# Interface substitutions in a nanobody designed against a nucleotidyltransferase domain-containing protein

The target was a nucleotidyltransferase domain-containing protein from the Bacteroidota/Chlorobiota group, or possibly one domain of it. The site centered on a positively charged helix near its N-terminus, with neighboring loop and strand residues. All structures and effects on binding were computed, not measured, and reflect how a structure prediction model rated each interface.

Target sequence: MVKRHNRAILIAKKYIDHLRKNNIKVEKAYLYGSYANGRAHKDSDIDIVVVSSEFKGSRYDESVRLAKLRRPINLHISPLAYNPKDFTKQNLIPYEAMTNGIRIA

Starting nanobody: QVQLVESGGGLVQAGDSLRLSCAASGRASSNSATGWFRQALGKEREFVAVIFWIDDITYYTDSVKGRFTISRDNAKNTVYLQMNSLKPEDTAVYYCAREDKLSFDYDDEAAYYDYWGQGTQVTVSS

Predicted complex (target, then binder):
């Protein structure tokens, strides 16, 4: 049986491919949170950080746009948008993603 | 809307090789994975191998590791199961199956698959 953790990674990768087909220039992406640290269960979110210099609006607005694109892939996807200028270890989520996450793009 | 047709089964001797083919036809919205399952007489259907479209990542059940290889040919829309060093315990009906939309919701591997072939018999005599 393919483990749930491995399936979550595959889902996340498919989501990144879908973003690119929808003209989003994904420069980096990380799986983080419970699926990255091995504590996930079937109801857990698939937490994904997406980094692009094209994300010029608020993080909230850009993340909502990313979330709308999850629908044909998987509704457990919880995307969070970062501009590279804010994707540094001085910020909690980038630090977690870079230190304990799984690089998927 | 997707039809899967297995071929390549038959009667062989222990130690022989067989290659199963799974040809897909029809209109599909997506293709995320193609897997092989088998069902021996009087037993439950069990997972054998899977190949995912993403990076051609593969998984195998432990009893076939090192003997079976799953692969695909996109030009022919076909997935193969190369079965080497066959044993009488490999005797079963082999089914290919396809998952269109990836999920992680199920505790049973077979539940992920949306389309199933009709099966091909593999019989391995001692």
């Amino acid at each position: 049986m393919v483990k749930r953790h491995n399936r979550a990674i595959l889902i996340a990768k498919k989501y990144i491919d879908h973003l690119r087909k929808n003209n989003i220039k994904v420069e980096k992406a990380y799986l983080y949170g419970s699926y990255a640290n091995g504590r996930a269960h079937k109801d857990s979110d698939i937490d994904i950080v997406v980094v692009s210099s094209e994300f010029k609006g608020s993080r909230y607005d850009e993340s909502v746009r990313l979330a709308k694109l999850r629908r044909p892939i998987n509704l457990h996807i919880s995307p969070l948008a970062y501009n590279p200028k804010d994707f540094t270890k001085q910020n909690l989520i980038p630090y977690e993603a870079m230190t304990n996450g799984i690089r998927i793009a | 809307q997707v039809q899967l047709v297995e071929s390549g089964g038959g009667l062989v001797q222990a130690g022989d090789s067989l290659r199963l083919s799974c040809a897909a036809s029809g209109r599909a919205s997506s293709n995320s994975a193609t897997g092989w399952f088998r069902q021996a007489l009087g037993k439950e259907r069990e997972f054998v191998a899977v190949i995912f479209w993403i990076d051609d990542i593969t998984y195998y059940t432990d009893s076939v590791k090192g003997r079976f290889t799953i692969s695909r040919d996109n030009a022919k829309n076909t997935v193969y199961l190369q079965m080497n060093s066959l044993k009488p315990e490999d005797t079963a009906v082999y089914y290919c199956a396809r998952e269109d939309k990836l999920s992680f919701d199920y505790d049973d591997e077979a539940a992920y698959y949306d389309y199933w072939g009709q099966g091909t018999q593999v019989t391995v005599s001692s």

Numbering is sequential along each chain and follows no antibody scheme. Each variant carried substitutions in the nanobody and was compared with the baseline, the best design up to that point.

## Phe52 to Glu and Phe104 to Thr

This pair sharply reduced predicted binding, and no reliable pose emerged. In CDR2, Phe52 had rested on target Val2, Arg7 and Leu10. In CDR3, Phe104 had sat in a pocket formed by target Arg4, Ala8, Ile11, Tyr35, Ile46 and His76. Charged glutamate and small, polar threonine probably replaced too little of this nonpolar surface.

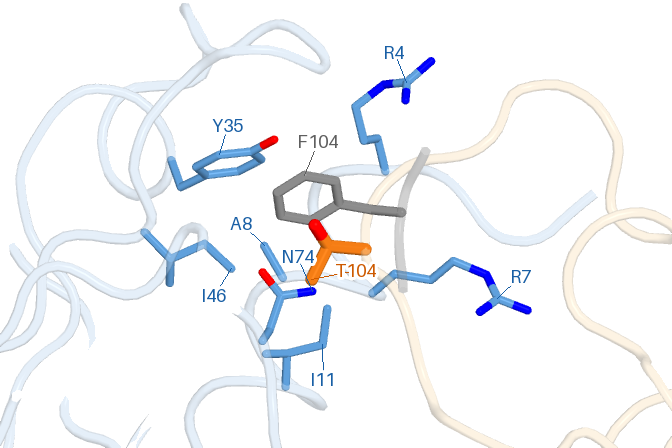
Phe104 to Thr, overlaid on the baseline pose near target Ala8, Ile11 and Tyr35, with the old side chain gray, the new one orange and target residues blue. Dashes in these pictures mark polar contacts in a single prediction; the text goes by what most predictions agree on, which may be fewer bonds.

## Ile57 to Thr and Tyr59 to Phe

The modelled interface improved with these CDR2 substitutions, and the variant became the baseline. Thr57 only grazed target Leu10, against which isoleucine had packed, while Phe59 kept the tyrosine's contacts with target Val2 and Asn6. Binder Ile54 traded target Leu10 for Asp17, and Phe104 reached target Arg7. The tyrosine hydroxyl seemed dispensable, but the gain could not be assigned to either substitution.

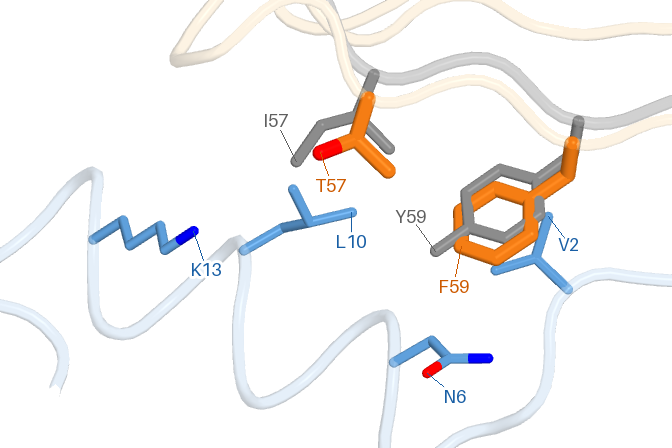
Ile57 to Thr and Tyr59 to Phe, with target Val2, Asn6 and Leu10.

## Phe59 to Leu and Phe104 to Glu

Predicted affinity was far lower, and the nanobody could not be placed with confidence. Leucine removed the ring lying on target Val2 and Asn6. Glutamate brought a charge to the pocket beside target Ala8, Ile11 and Ile46, where shedding its water would probably be costly.

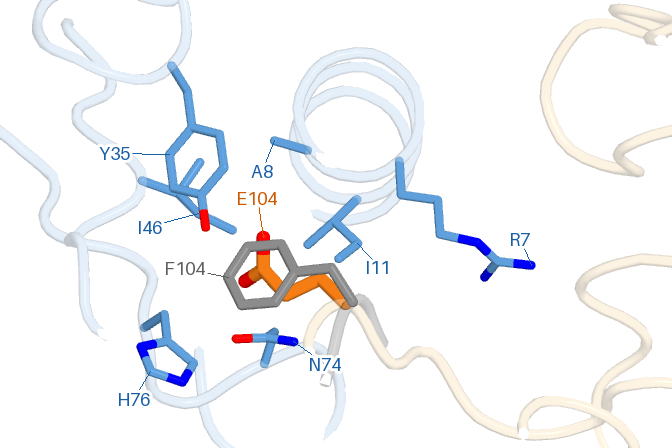
Phe104 to Glu, overlaid on the baseline pose near target Ala8, Ile11 and Ile46.

## Leu102 to Val and Ser103 to Glu

These CDR3 substitutions were predicted to impair binding severely and left the pose uncertain. Leu102 had covered target Leu10, Ile11 and Lys14, which the shorter valine might not span. Ser103 had hydrogen-bonded to target Arg7 through its backbone, so glutamate, despite its complementary charge, may have crowded a close approach.

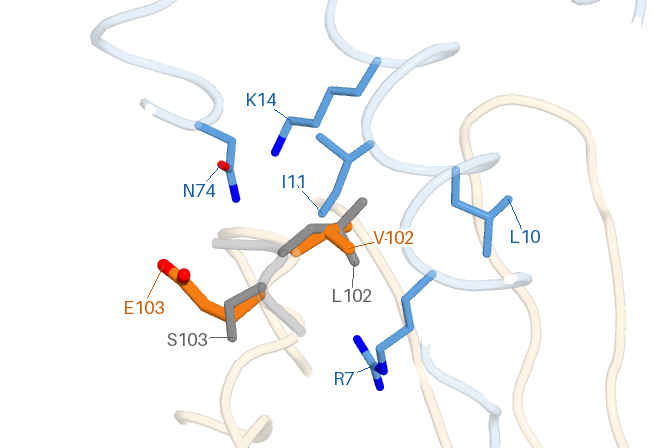
Leu102 to Val and Ser103 to Glu, with target Arg7, Leu10, Ile11 and Lys14.

## Phe104 to Leu and Tyr112 to Asn

The variant was much inferior by the score. Leu104 kept the backbone hydrogen bond to target Arg4 and most of the pocket packing, but lost target His76. Asn112 still touched target Arg7, while binder Glu109 left target Met1. These modest changes did not fully explain the drop, although an aromatic ring generally offers arginine a better stacking surface than a small amide does.

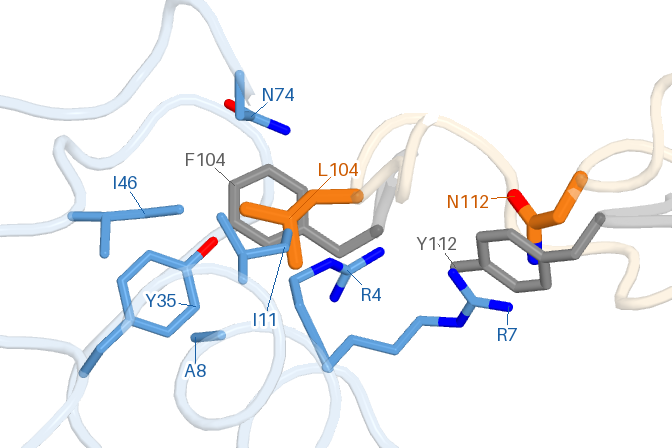
Phe104 to Leu and Tyr112 to Asn, with target Arg4, Arg7, Ile11 and Tyr35.

## Ser30 to Gln and Leu102 to Ile

Predicted binding was essentially unchanged, and the baseline was retained. In CDR1, Ser30 had hydrogen-bonded to target Lys14, whereas Gln30 packed against it. Ile102 lost the leucine's contact with that lysine but stayed on target Leu10 and Ile11, suggesting that an aliphatic side chain of equal size could serve this patch.

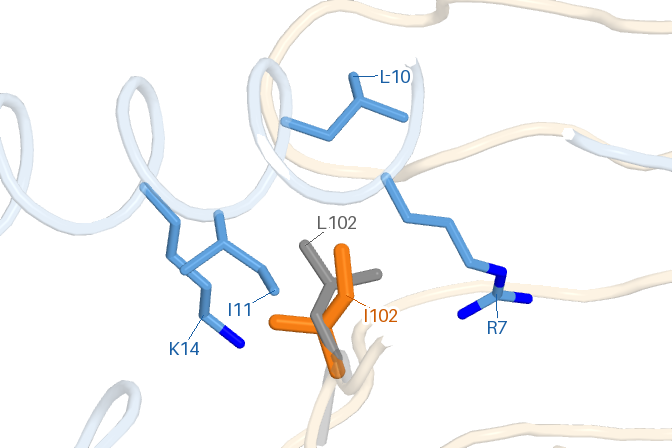
Leu102 to Ile, with target Leu10, Ile11 and Lys14.

## Ile54 to Phe and Phe104 to Ser

The modelled interface deteriorated greatly, with no dependable binding orientation. Ile54 had lain against Lys13, Lys14 and Asp17 on the target helix, where a phenyl ring may have been too bulky. Serine at 104 would also have left the nonpolar pocket largely empty.

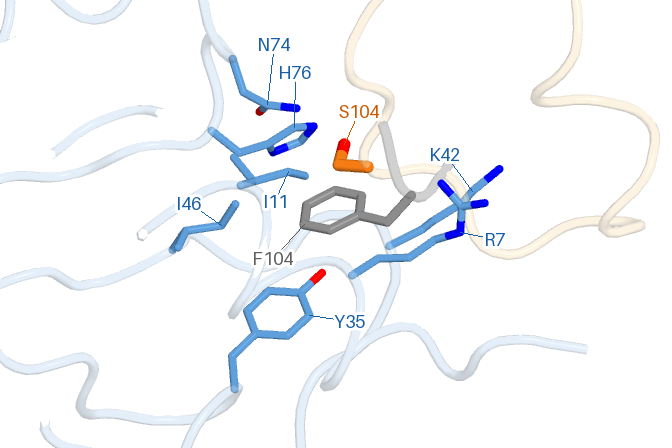
Phe104 to Ser, overlaid on the baseline pose near target Ile11, Tyr35 and Ile46.

## Phe59 to Thr and Glu99 to Pro

Predicted affinity fell steeply, and no pose was well supported. Threonine offered less surface than phenylalanine to target Val2 and Asn6. Proline removed the carboxylate that had formed a salt bridge with target Arg7, and may also have distorted the base of CDR3.

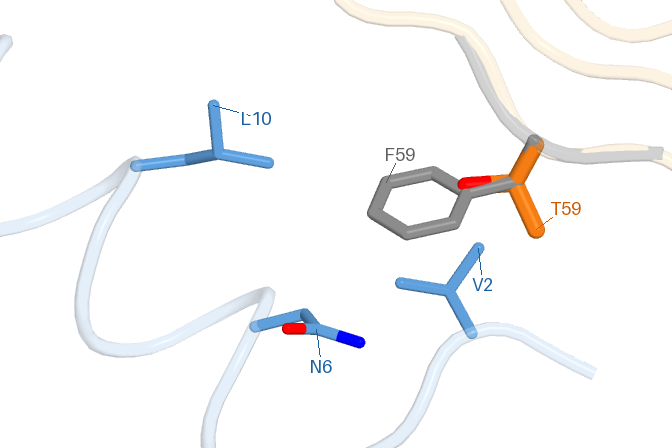
Phe59 to Thr, overlaid on the baseline pose near target Val2, Asn6 and Leu10.

## Lys101 to Arg and Tyr112 to Ile

This combination was predicted to impair binding substantially and gave no trustworthy pose. Lys101 had packed against target Ile73, and arginine preserved its charge but had a broader tip. Tyr112 had lain on target Arg7. Both variants lacking that ring fared poorly, which suggested a role for it, although each carried another substitution.

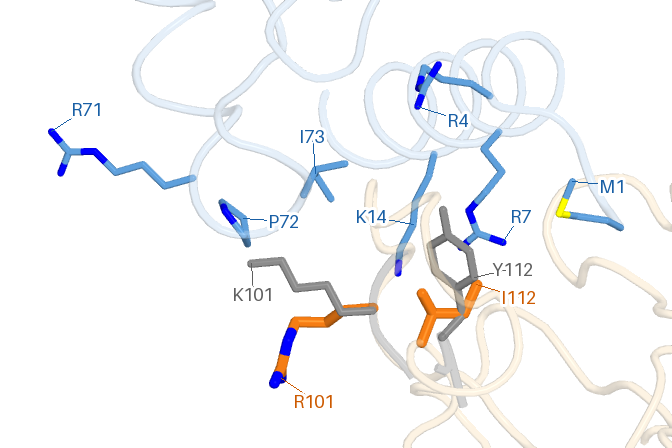
Lys101 to Arg and Tyr112 to Ile, with target Arg7, Arg71 and Ile73.

## Thr34 to Ile and Phe104 to Tyr

Predicted binding was greatly reduced. Position 34, in CDR1, had no persistent target contact before or after. Tyr104 remained in the pocket but lost target Arg7 and Ala8, perhaps because the added hydroxyl displaced the ring. Binder Ser32 lost its hydrogen bond to target Lys14, which binder Asn31 now touched, and Phe52 left target Val2.

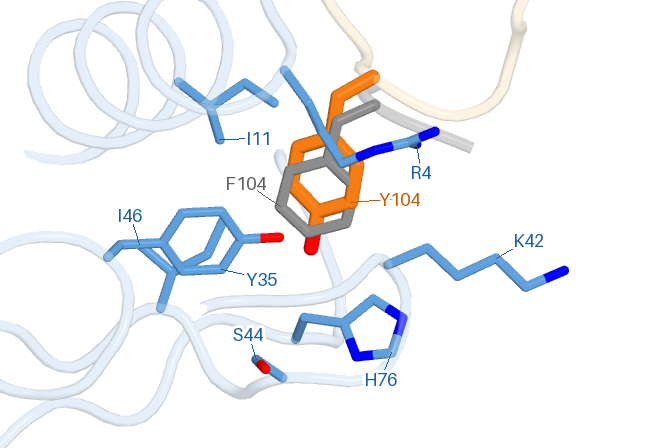
Phe104 to Tyr, with target Arg4, Ile11, Tyr35 and His76.

## Phe104 to Ile and Ala110 to Glu

Predicted affinity was higher, and this variant replaced the baseline. Ile104 kept the backbone hydrogen bond to target Arg4 and all the pocket packing except that with target Ile46. Like the alanine before it, Glu110 made no lasting target contact.

New hydrogen bonds linked binder Lys101 to the backbone of target Arg71, the Leu102 backbone to target Asn74, and Asp105 to target His76. Target Arg7 meanwhile lost its packing with Phe52 and its salt bridge with Glu109. The compact isoleucine may have let CDR3 settle against the target loop, and Glu110 may have complemented the basic site from a distance, but their effects were not separated.

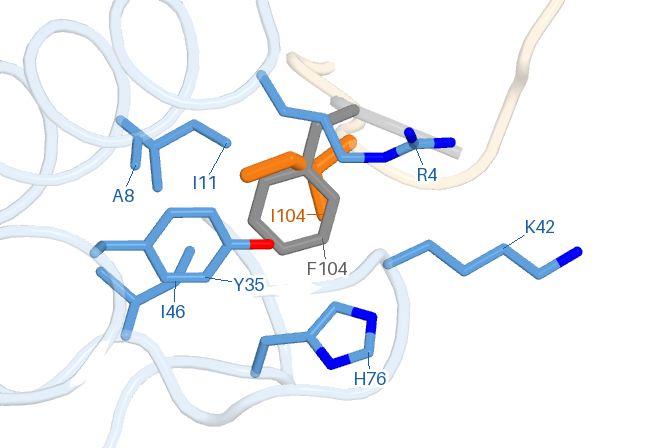
Phe104 to Ile, with target Ala8, Ile11, Tyr35 and His76.

## Phe52 to Tyr and Leu102 to Phe

The modelled interface deteriorated markedly. Tyr52 gained a hydrogen bond to target Arg7 and stayed on Leu10 but lost Val2. Phe102 kept target Ile11 and Lys14 while losing Leu10 and the backbone hydrogen bond to Asn74. Binder Lys101 also detached from target Arg71 and Ile73, suggesting that the added bulk pushed CDR3 away from that loop.

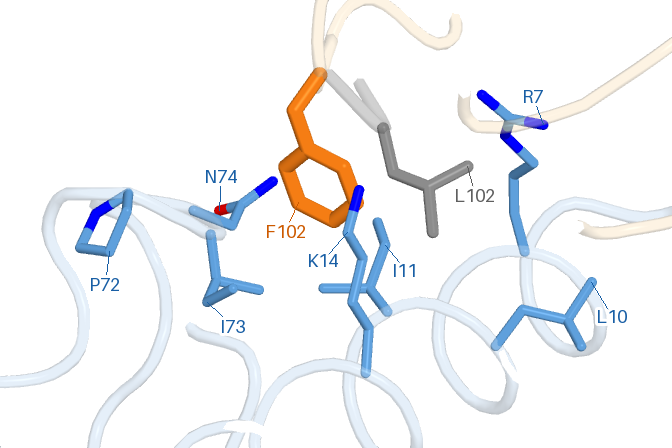
Leu102 to Phe, with target Leu10, Ile11, Lys14 and Asn74.

## Val50 to Trp and Ile54 to Leu

By the score this variant was far inferior, and its placement was unreliable. Val50 had only brushed target Val2, but the much larger tryptophan may have crowded neighboring CDR2 side chains. Leucine kept the size of Ile54 while changing the shape presented to target Lys13, Lys14 and Asp17.

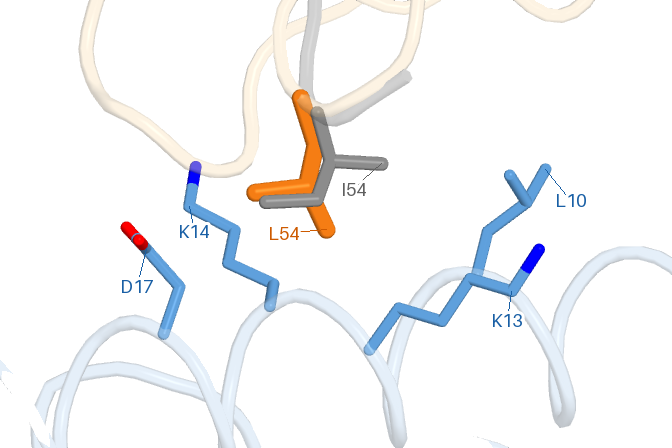
Ile54 to Leu, overlaid on the baseline pose near target Lys13, Lys14 and Asp17.

## Ile54 to Tyr and Tyr106 to Trp

Predicted binding dropped sharply, leaving no credible pose. Tyrosine again put a ring where isoleucine had met target Lys13, Lys14 and Asp17. Tyr106 had bound target Arg4 through its backbone, so any harm from tryptophan may have been indirect. All variants replacing Ile54 had fared poorly, consistent with a preference for its shape, though none isolated it.

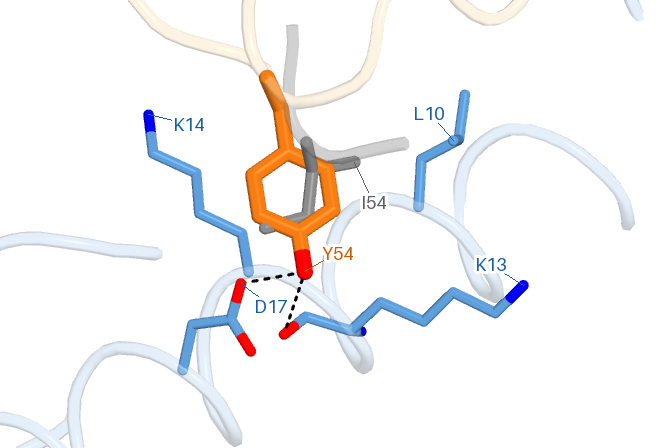
Ile54 to Tyr, with target Lys13, Lys14 and Asp17.

## Asp55 to Asn and Tyr106 to Arg

Predicted affinity remained about the same, so the baseline stood. Asn55 lost the aspartate's salt bridge with target Lys13, while Arg106 preserved the backbone hydrogen bond to target Arg4. Binder Ile54 moved from target Lys13 and Asp17 toward Leu10, Phe52 regained target Arg7, and Phe47 reached target Met1. The salt bridge thus appeared dispensable, or was offset by the new packing.

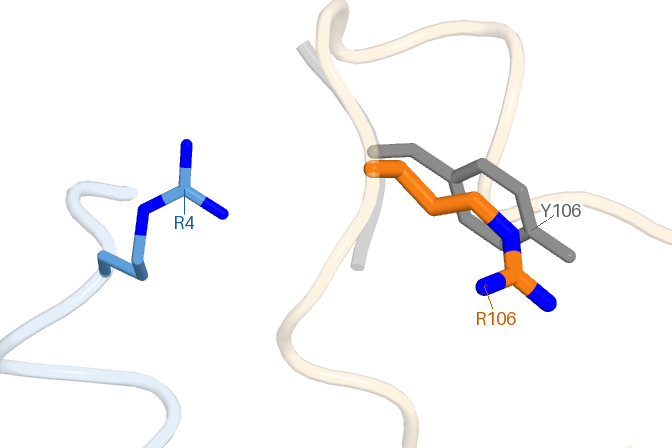
Tyr106 to Arg, with target Arg4.

## Leu102 to Phe and Ile104 to Tyr

These substitutions were predicted to impair binding heavily, and the pose was unresolved. Leu102 had packed on the target helix and hydrogen-bonded through its backbone to target Asn74, while Ile104 had occupied the adjacent pocket. Both replacements had appeared in earlier poor variants, and their rings probably exceeded the available space.

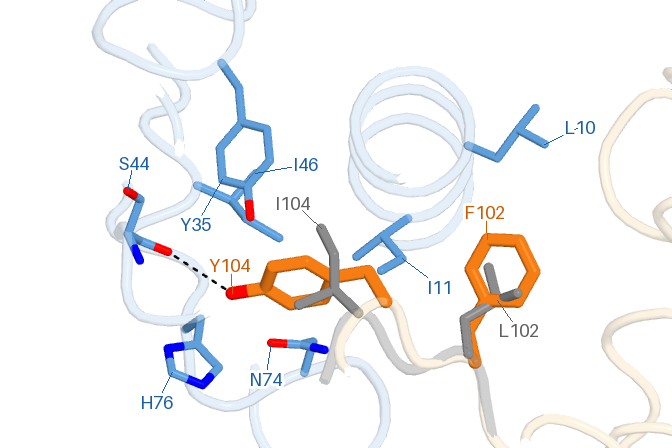
Leu102 to Phe and Ile104 to Tyr, with target Leu10, Ile11, Tyr35 and Asn74.

## Asp105 to Tyr and Glu109 to Leu

The modelled interface deteriorated severely, with no convincing orientation. Asp105 had hydrogen-bonded to target His76. Glu109 had packed on target Met1 and Val2 and hydrogen-bonded to the Val2 backbone, which a leucine side chain cannot do. Removing both carboxylates probably also weakened attraction to the basic site.

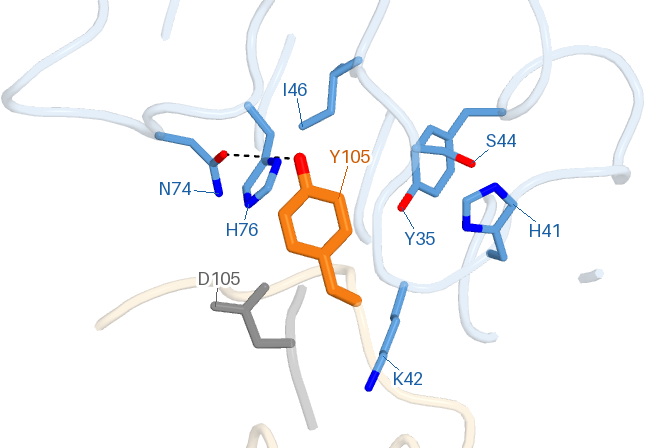
Asp105 to Tyr, with target Lys42, Asn74 and His76.

## The final design

The best design carried Ile57 to Thr, Tyr59 to Phe, Phe104 to Ile and Ala110 to Glu. It was superior to the start by the score, and its interface was predicted with moderate confidence.

Final nanobody: QVQLVESGGGLVQAGDSLRLSCAASGRASSNSATGWFRQALGKEREFVAVIFWIDDTTFYTDSVKGRFTISRDNAKNTVYLQMNSLKPEDTAVYYCAREDKLSIDYDDEEAYYDYWGQGTQVTVSS

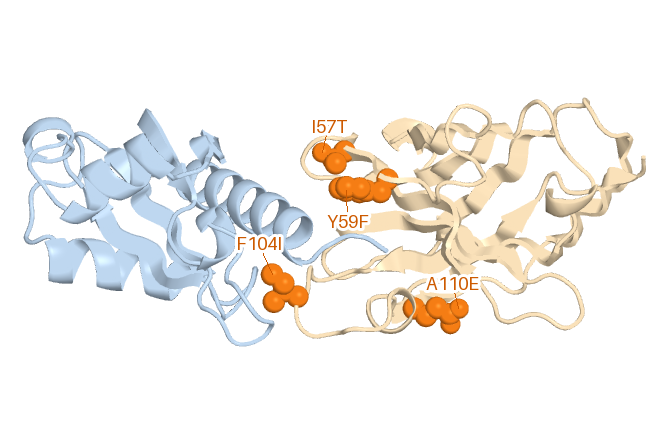
The final complex, with the target pale blue, the nanobody pale orange and side chains that differ from the start as orange spheres.

## What the predictions favored

Because substitutions came in pairs, the preferences at individual positions remained inferences. The predictions favored a hydrophobic side chain at binder position 104, in the pocket around target Ala8, Ile11 and Tyr35. Isoleucine or phenylalanine suited it, whereas variants with small polar residues, glutamate, tyrosine or even leucine fared poorly. Position 102 favored leucine or isoleucine over target Leu10 and Ile11, and disfavored valine or a ring.

Around this core, the better models kept Phe52 and Phe59 against target Val2, Ile54 on the helix, and Tyr112 against target Arg7. They also kept acidic side chains: Glu99 for target Arg7, Asp107 for Arg4, Asp105 for His76 and Glu109 for the N-terminal backbone. Lys101 and the CDR3 backbone supplied further hydrogen bonds, while positions 30, 55, 57 and 110 appeared more tolerant. The changes to avoid were those that buried charge in the pocket, stripped away these rings or the CDR3 carboxylates, or added bulk at 50, 54 or 102.